The target is a carboxylesterase from Archaea.

Target sequence: MRDPLVVEPSGEHDSSIIWMHGLGASAFDFYDMPRIIQRPGTRWIFPNAPVRPVTLNNGWKMPSWFDIRFLAESPEDRGRECPVEAEESSQIIRSLIQSEHEKGIPYDRIVLVGFSQGGAMSLYTGCRYPNRLGGMICLSGYLLFHDTHMGDSNDANRNTPILICHGNRDDMVPFWAAQESFHFLKEGGWPVDFEEYPIFHEISMSEIEKVGNFLSDILD

Starting nanobody, numbered sequentially along its chain: QVQLQESGGGLVQPGGSLRLSCAASGFTFSDYIMSWVRQAPGEGREWVSDINPDGDLAFYADSVKGRFTIARDNVKNTLYLLMDSLKSDDTAVYYCARPARKRRGGSYLSFHWGQGTQVTVSS

Modelled complex:
């Protein structure tokens, strides 16, 4: 496993953010967020996903949190994500949460963020974590494994704030997948906020501002 | 129009060294994360290394860590891969790759890349 990139706080360490990149990317992808959002007491951790064959991309070995077999064409499409690999990656993220806690940070001052596949990991891991986290943020991602989510989730995070942001023109993770994820979580009782943007599979400056405001609401 | 042209491959003995180059044009090179990717005979492509836009941070696949060094020259718009202690398992076509989008988000399922350069490690 490659070492994460870490941006140390410029002030007294009082919170931590773990930010997961998307399929085929790396820890570099969002490494500039600390400079843009500017939280002096926050330690930012950008892990690298394991390198593994990705079925959707002709078996190309690339950084991937979990295998994807095909792009979703409709809400009825199922079985496209590998549950074993998602759980393996979740254990990596759990170890990062625990490491931040061992540095003296309360669990409810640790926030999970991810983009695309990394956004899916933020929700998967956060909702299953046995200690109350500060929040989970899913950018251009979606909720994994609807059928087992309720049974697998942990009560410790049933009241943890969730933010979902998504491009309404997204050509990789279709907007209906984000809407489905939002409605599922809302109906399940999670405090979830949803914001759409007129963009594709990407993030905008308006979206980054929303993320910054959400972080302030939950940590300040 | 994005163009990437790899060079510097060849036949080398085990334990030998090569330097690969990739000349980039048609885009602002210094704005992008750049990668080396390889494809061994009969296999899928395998990510080898990335370098950030400024050139001061790099990641390597475990199979090459400690033996390969990625570098970039943003004045010459050139990406490099310095390969030392080559093994037969390093035999592959090596591709220079640029993600389709700049560094924040986007899809890494789509890359621009060149035609590749053959590296053959053989005794």
């Amino acid at each position: 496993m490659r070492d994460p990139l870490v941006v140390e706080p410029s002030g007294e360490h009082d919170s931590s953010i773990i930010w997961m990149h998307g399929l085929g990317a790396s820890a570099f992808d969002f490494y500039d967020m600390p400079r843009i959002i500017q939280r002096p007491g926050t330690r930012w951790i950008f892990p690298n996903a394991p390198v593994r064959p990705v079925t959707l991309n002709n078996g190309w070995k690339m950084p991937s949190w979990f295998d994807i077999r095909f792009l979703a064409e409709s809400p009825e499409d199922r079985g496209r994500e590998c549950p074993v690999e998602a759980e393996e990656s979740s254990q990596i993220i759990r170890s990062l949460i625990q490491s931040e806690h061992e540095k003296g940070i309360p669990y409810d001052r640790i926030v999970l963020v991810g983009f695309s596949q990394g956004g899916a990991m933020s929700l998967y891991t956060g909702c299953r974590y046995p200690n109350r986290l500060g929040g989970m943020i899913c950018l251009s991602g979606y909720l994994l494994f609807h059928d087992t989510h309720m049974g697998d989730s942990n009560d410790a995070n049933r009241n943890t704030p969730i933010l979902i942001c998504h491009g309404n023109r997204d050509d990789m993770v279709p907007f209906w997948a984000a809407q489905e994820s939002f409605h599922f979580l809302k109906e399940g009782g999670w405090p979830v906020d949803f914001e759409e943007y007129p963009i594709f599979h990407e993030i905008s400056m308006s979206e980054i501002e929303k993320v910054g405001n959400f972080l302030s609401d939950i940590l300040d | 129009q994005v163009q990437l042209q790899e060079s510097g491959g060849g036949l080398v003995q085990p334990g030998g060294s090569l330097r690969l180059s990739c000349a980039a044009s048609g885009f602002t090179f210094s704005d992008y994360i750049m990668s080396w990717v390889r494809q061994a005979p009969g296999e899928g492509r395998e990510w080898v290394s990335d370098i950030n836009p400024d050139g001061d941070l790099a990641f390597y696949a475990d199979s090459v860590k400690g033996r390969f060094t990625i570098a970039r020259d943003n004045v010459k718009n050139t990406l490099y891969l310095l390969m030392d202690s080559l093994k037969s398992d390093d035999t592959a076509v090596y591709y220079c790759a640029r993600p389709a989008r700049k560094r924040r988000g986007g899809s890494y399922l789509s890359f621009h890349w060149g035609q590749g350069t053959q590296v053959t490690v053989s005794s």

All structures and binding changes described here are computed predictions, not laboratory observations.

## Round 1

Would dropping N52W/R103Y from consideration mean missing a better binder?

No, predicted binding declines sharply. In the starting binder, N52 in CDR2 rests against target F28, and R103 in CDR3 forms a salt bridge with target D32. The variant cannot be placed reliably, so neither swap can be singled out.

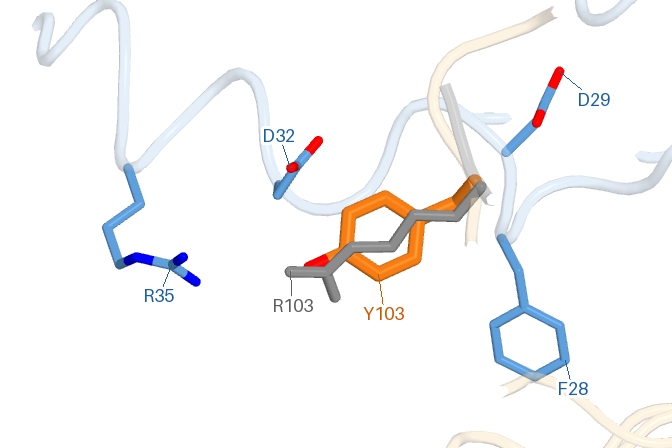
R103Y, with the old side chain gray, the new one orange, and target F28, D29, D32 and R35 blue. Here and below, any dashes link polar atoms that lie close in one sampled model; the text follows the consensus of the predictions, so the two can differ.

## Round 2

What is the verdict on F59R/R101S: tighter, looser or the same?

Far looser than the start, by prediction, with no dependable pose. The swaps remove a CDR2 ring lying against target R2, L5, A27, F28 and N48, and a CDR3 salt bridge to target E202. Either loss could matter.

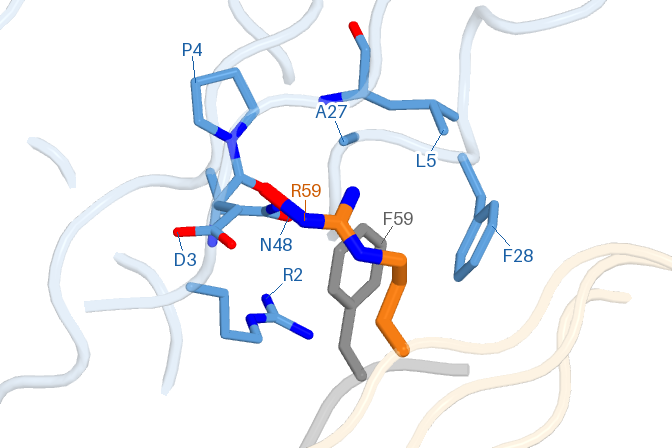
F59R among target R2, L5, A27, F28 and N48.

## Round 3

Does D54K/A58W/R103Y represent an improvement?

Yes, predicted binding improves, making this the best design so far. Binder Y103 trades the salt bridge with target D32 for packing against D29, F30, M33 and I203, a largely hydrophobic patch that plausibly suits a ring. In CDR2, position 54 still lacks a steady contact and 58 still only grazes target F28. Binder R104 and Y108 lose some packing. All three swaps carry forward, their separate contributions unknown.

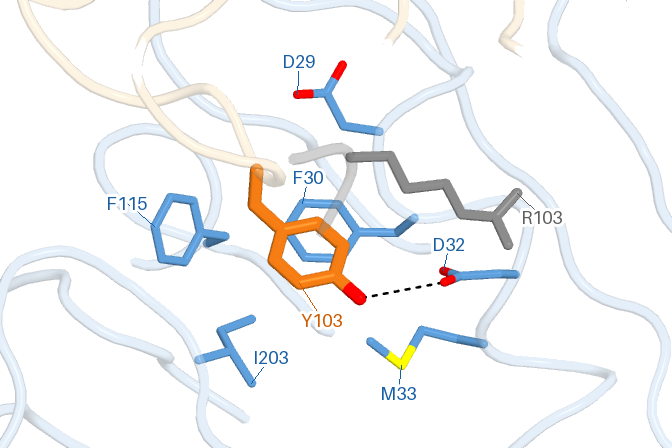
R103Y near target D29, F30, D32, M33 and I203, with the old binder overlaid on the new pose.

## Round 4

Does L57Y/R101N disrupt association with the target?

Yes, modelled association is weaker than for the best design so far. In CDR2, Y57 keeps target F28 and Y31 and adds L5. Binder N101, however, loses arginine's salt bridge, now with target D171, and its hydrogen bond to the H201 backbone, which may outweigh the added packing.

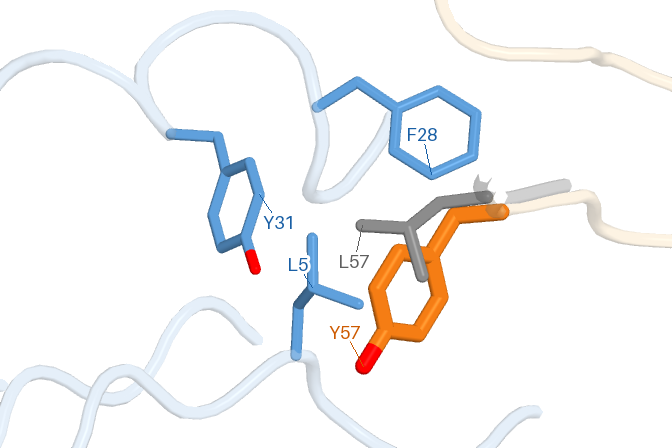
L57Y beside target L5, F28 and Y31.

## Round 5

Is N52W/G105Y/S107G better, worse or the same as the best design so far?

Much worse, the prediction says. Beforehand, binder N52 sits against target F28, while G105 and S107 in CDR3 only brush the surface around target L23. No trustworthy pose emerges to show what goes wrong.

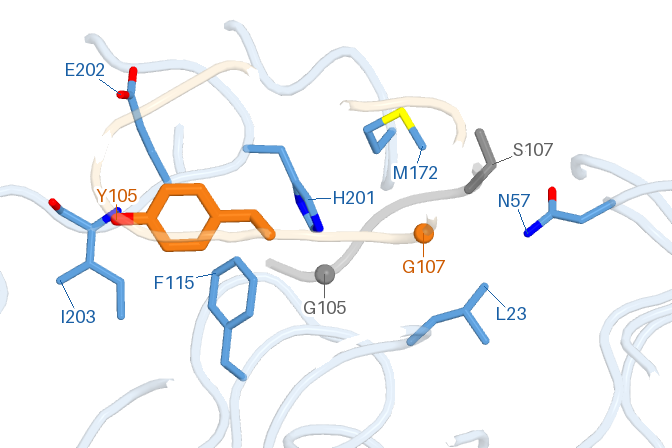
G105Y/S107G near target L23, N57, F115, M172 and H201.

## Round 6

Does G106V/Y108W make the complex less stable?

No, computed stability is about the same, and the swaps are not kept. Binder position 106 stays marginal. Where Y108 skims target L56 and N57, W108 packs against target G24, W60 and M62 and hydrogen-bonds to the G24 backbone. The contacts do not explain the lack of gain.

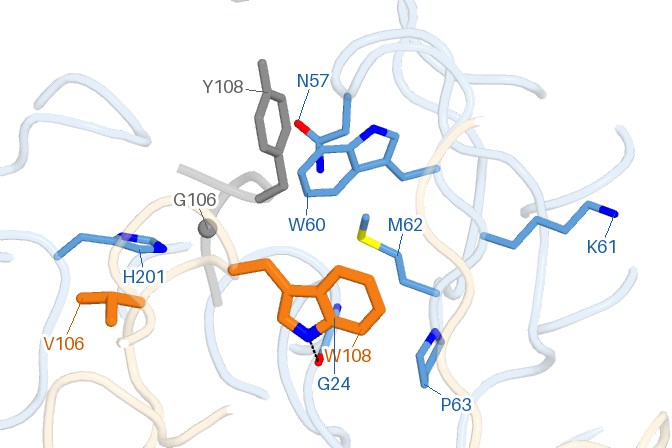
G106V/Y108W with target G24, N57, W60, M62 and H201.

## Round 7

Would skipping I33F/L57I mean overlooking a better binder?

No, expected binding falls steeply, and the pose is unresolved. I33 in CDR1 meets target F28 and D29, while binder L57 meets target F28 and Y31. Both replacements are hydrophobic, so shape may be what matters here.

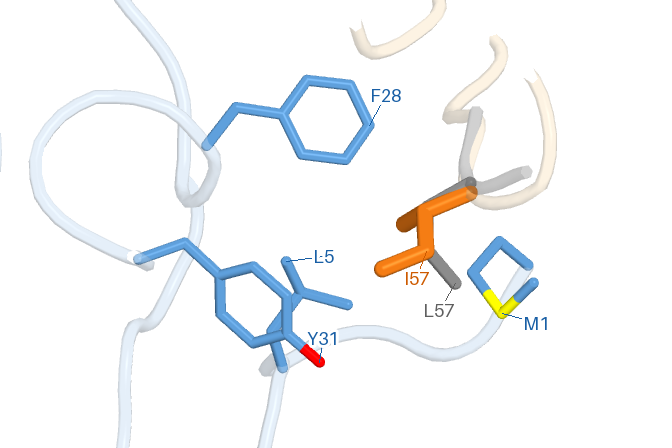
L57I beside target M1, L5, F28 and Y31.

## Round 8

How does D50L/S107T come out: tighter, looser or unchanged?

Looser, as modelled, and the pose shifts. L50 in CDR2 keeps target F28 and adds S26. Binder T107 turns glancing contacts into packing with target L23 and M172 and hydrogen bonds to S116 and H201. Binder Y108 also gains contacts, so the decline has no evident explanation.

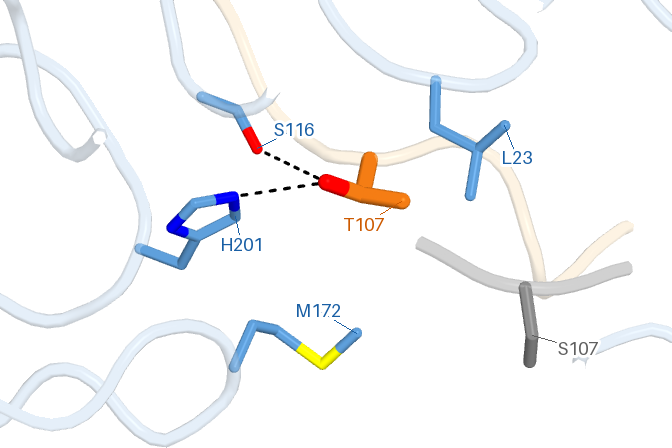
S107T with target L23, S116, M172 and H201, the old binder overlaid on the new pose.

## Round 9

Is L57F/F59Y/R104Q an improvement?

No, it is a predicted regression. Binder F57 adds target L5, and Y59 keeps its packing while hydrogen-bonding to target N48 and the D3 backbone. In CDR3, Q104 loses arginine's salt bridge to target D29, hydrogen bond to S26 and packing against A25. Losing that network is a plausible cause.

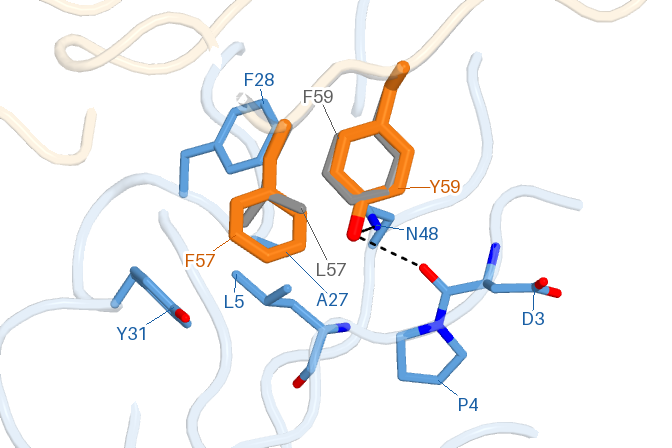
L57F/F59Y with target D3, L5, F28, Y31 and N48.

## Round 10

Does L57F/S107Q disturb the association?

Yes, severely in the prediction, leaving no credible pose. Binder L57 lies against target F28 and Y31, and S107 lightly touches target L23, L56, N57 and M172. Larger side chains might crowd either site.

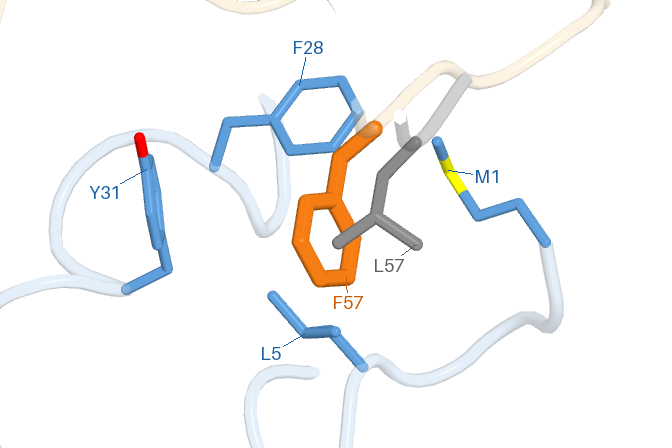
L57F beside target M1, L5, F28 and Y31.

## Round 11

How does W58A/Y108P compare with the best design so far?

It is predicted to bind far better, and both swaps carry forward. Binder position 58 returns to alanine and still just grazes target F28. P108 nestles against target N57 and W60, where tyrosine made only faint contacts. Proline may also stiffen CDR3 helpfully, though its effect is not isolated.

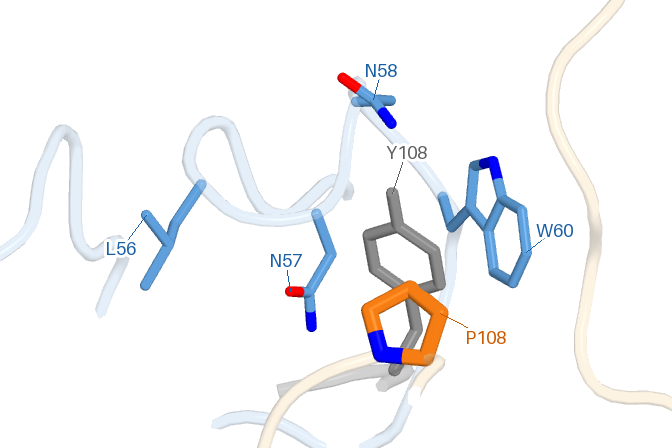
Y108P with target L56, N57, N58 and W60.

## Round 12

Does N52M/F59H/K102S destabilize the complex?

Yes, computed stability drops, and the pose moves. Binder M52 adds target Y31. H59 hydrogen-bonds to target N48 and the D3 backbone, but of phenylalanine's broad packing keeps only F28. In CDR3, S102 exchanges a salt bridge with target D32 for hydrogen bonds to D29 and contact with F30 and F115. The gains apparently fail to repay the losses.

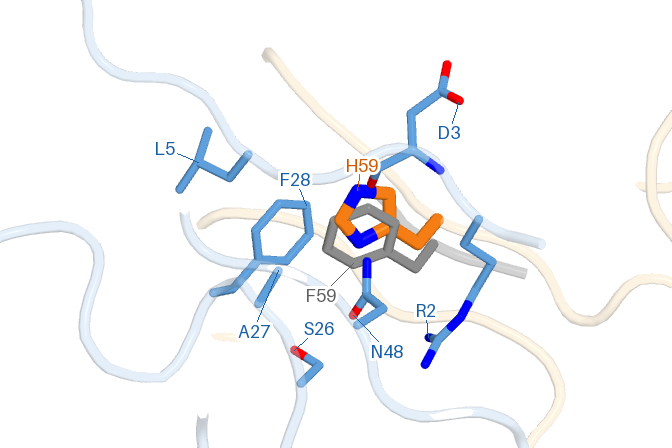
F59H among target D3, L5, S26, A27, F28 and N48.

## Round 13

Would leaving out G105Y/L109D mean missing a better binder?

Yes, predicted binding improves, and this becomes the best design so far. Binder Y105 lays a ring against target M172 and H201, where glycine offered almost nothing. Position 109 in CDR3 has no steady contact before or after, while framework V37 and F111 in CDR3 newly reach target W60. Added packing probably helps, although either swap could contribute.

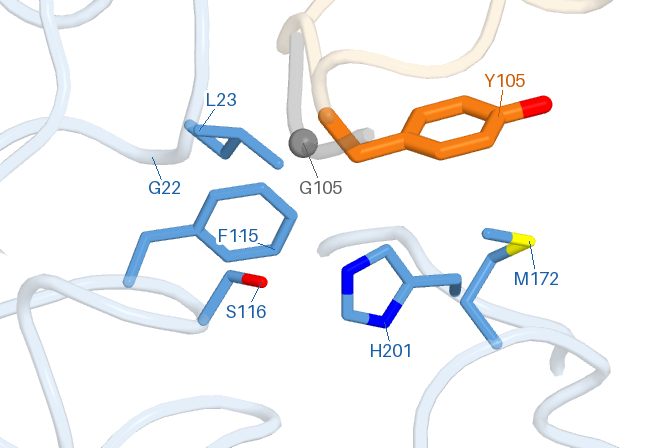
G105Y with target L23, F115, M172 and H201.

## Round 14

Is N52T/F59M/K102N tighter, looser or the same?

Much looser, by prediction, with no reliable pose. The swaps replace two binder residues touching target F28, including the ring at 59, and remove the charge paired with target D32. Their separate costs are unknown.

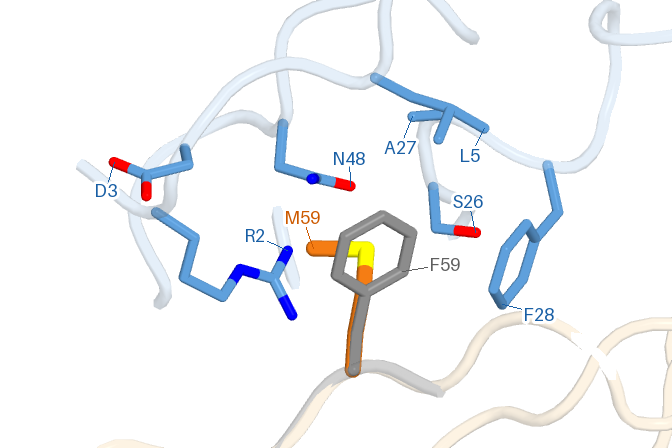
F59M near target L5, S26, A27, F28 and N48, with the variant overlaid on the earlier design's pose.

## What the predictions favor

The best design overall comes from round 13. It carries D54K/R103Y/G105Y/Y108P/L109D and is predicted to bind far better than the start, with a confidently modelled interface.

Final sequence: QVQLQESGGGLVQPGGSLRLSCAASGFTFSDYIMSWVRQAPGEGREWVSDINPKGDLAFYADSVKGRFTIARDNVKNTLYLLMDSLKSDDTAVYYCARPARKYRYGSPDSFHWGQGTQVTVSS

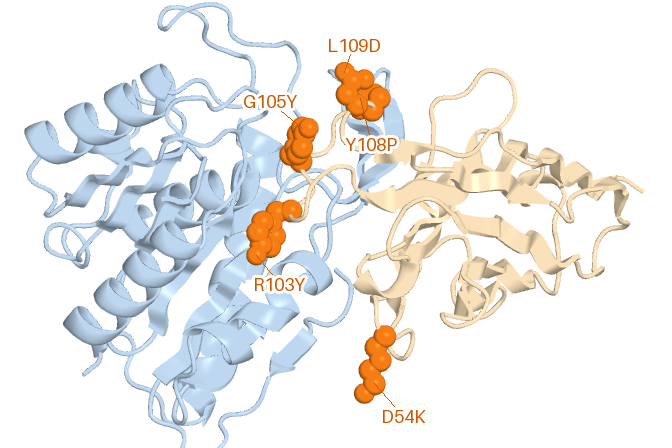
The final complex, with the target pale blue, the binder pale orange and side chains differing from the start as orange spheres.

The predictions favor surrounding target F28 with the binder's original residues: aliphatic I33 and L57, small polar D50 and N52, and aromatic F59. In CDR3, they favor positive charges at R101, K102 and R104, paired with target D171, D32 and D29 respectively. They also favor tyrosines at 103, against target F30, F115 and I203, and at 105, against target M172 and H201. A compact proline at 108 joins binder V37, R45, F111 and W113 around target W60, while framework R45 and W47 form backbone hydrogen bonds with target K61.

They argue against neutralizing those positive charges, reshaping the cluster around target F28, or replacing binder S107, even when new contacts appear. Because every swap comes in a combination, these preferences are inferences: R103Y and G105Y each appear in both a much poorer variant and an improved one.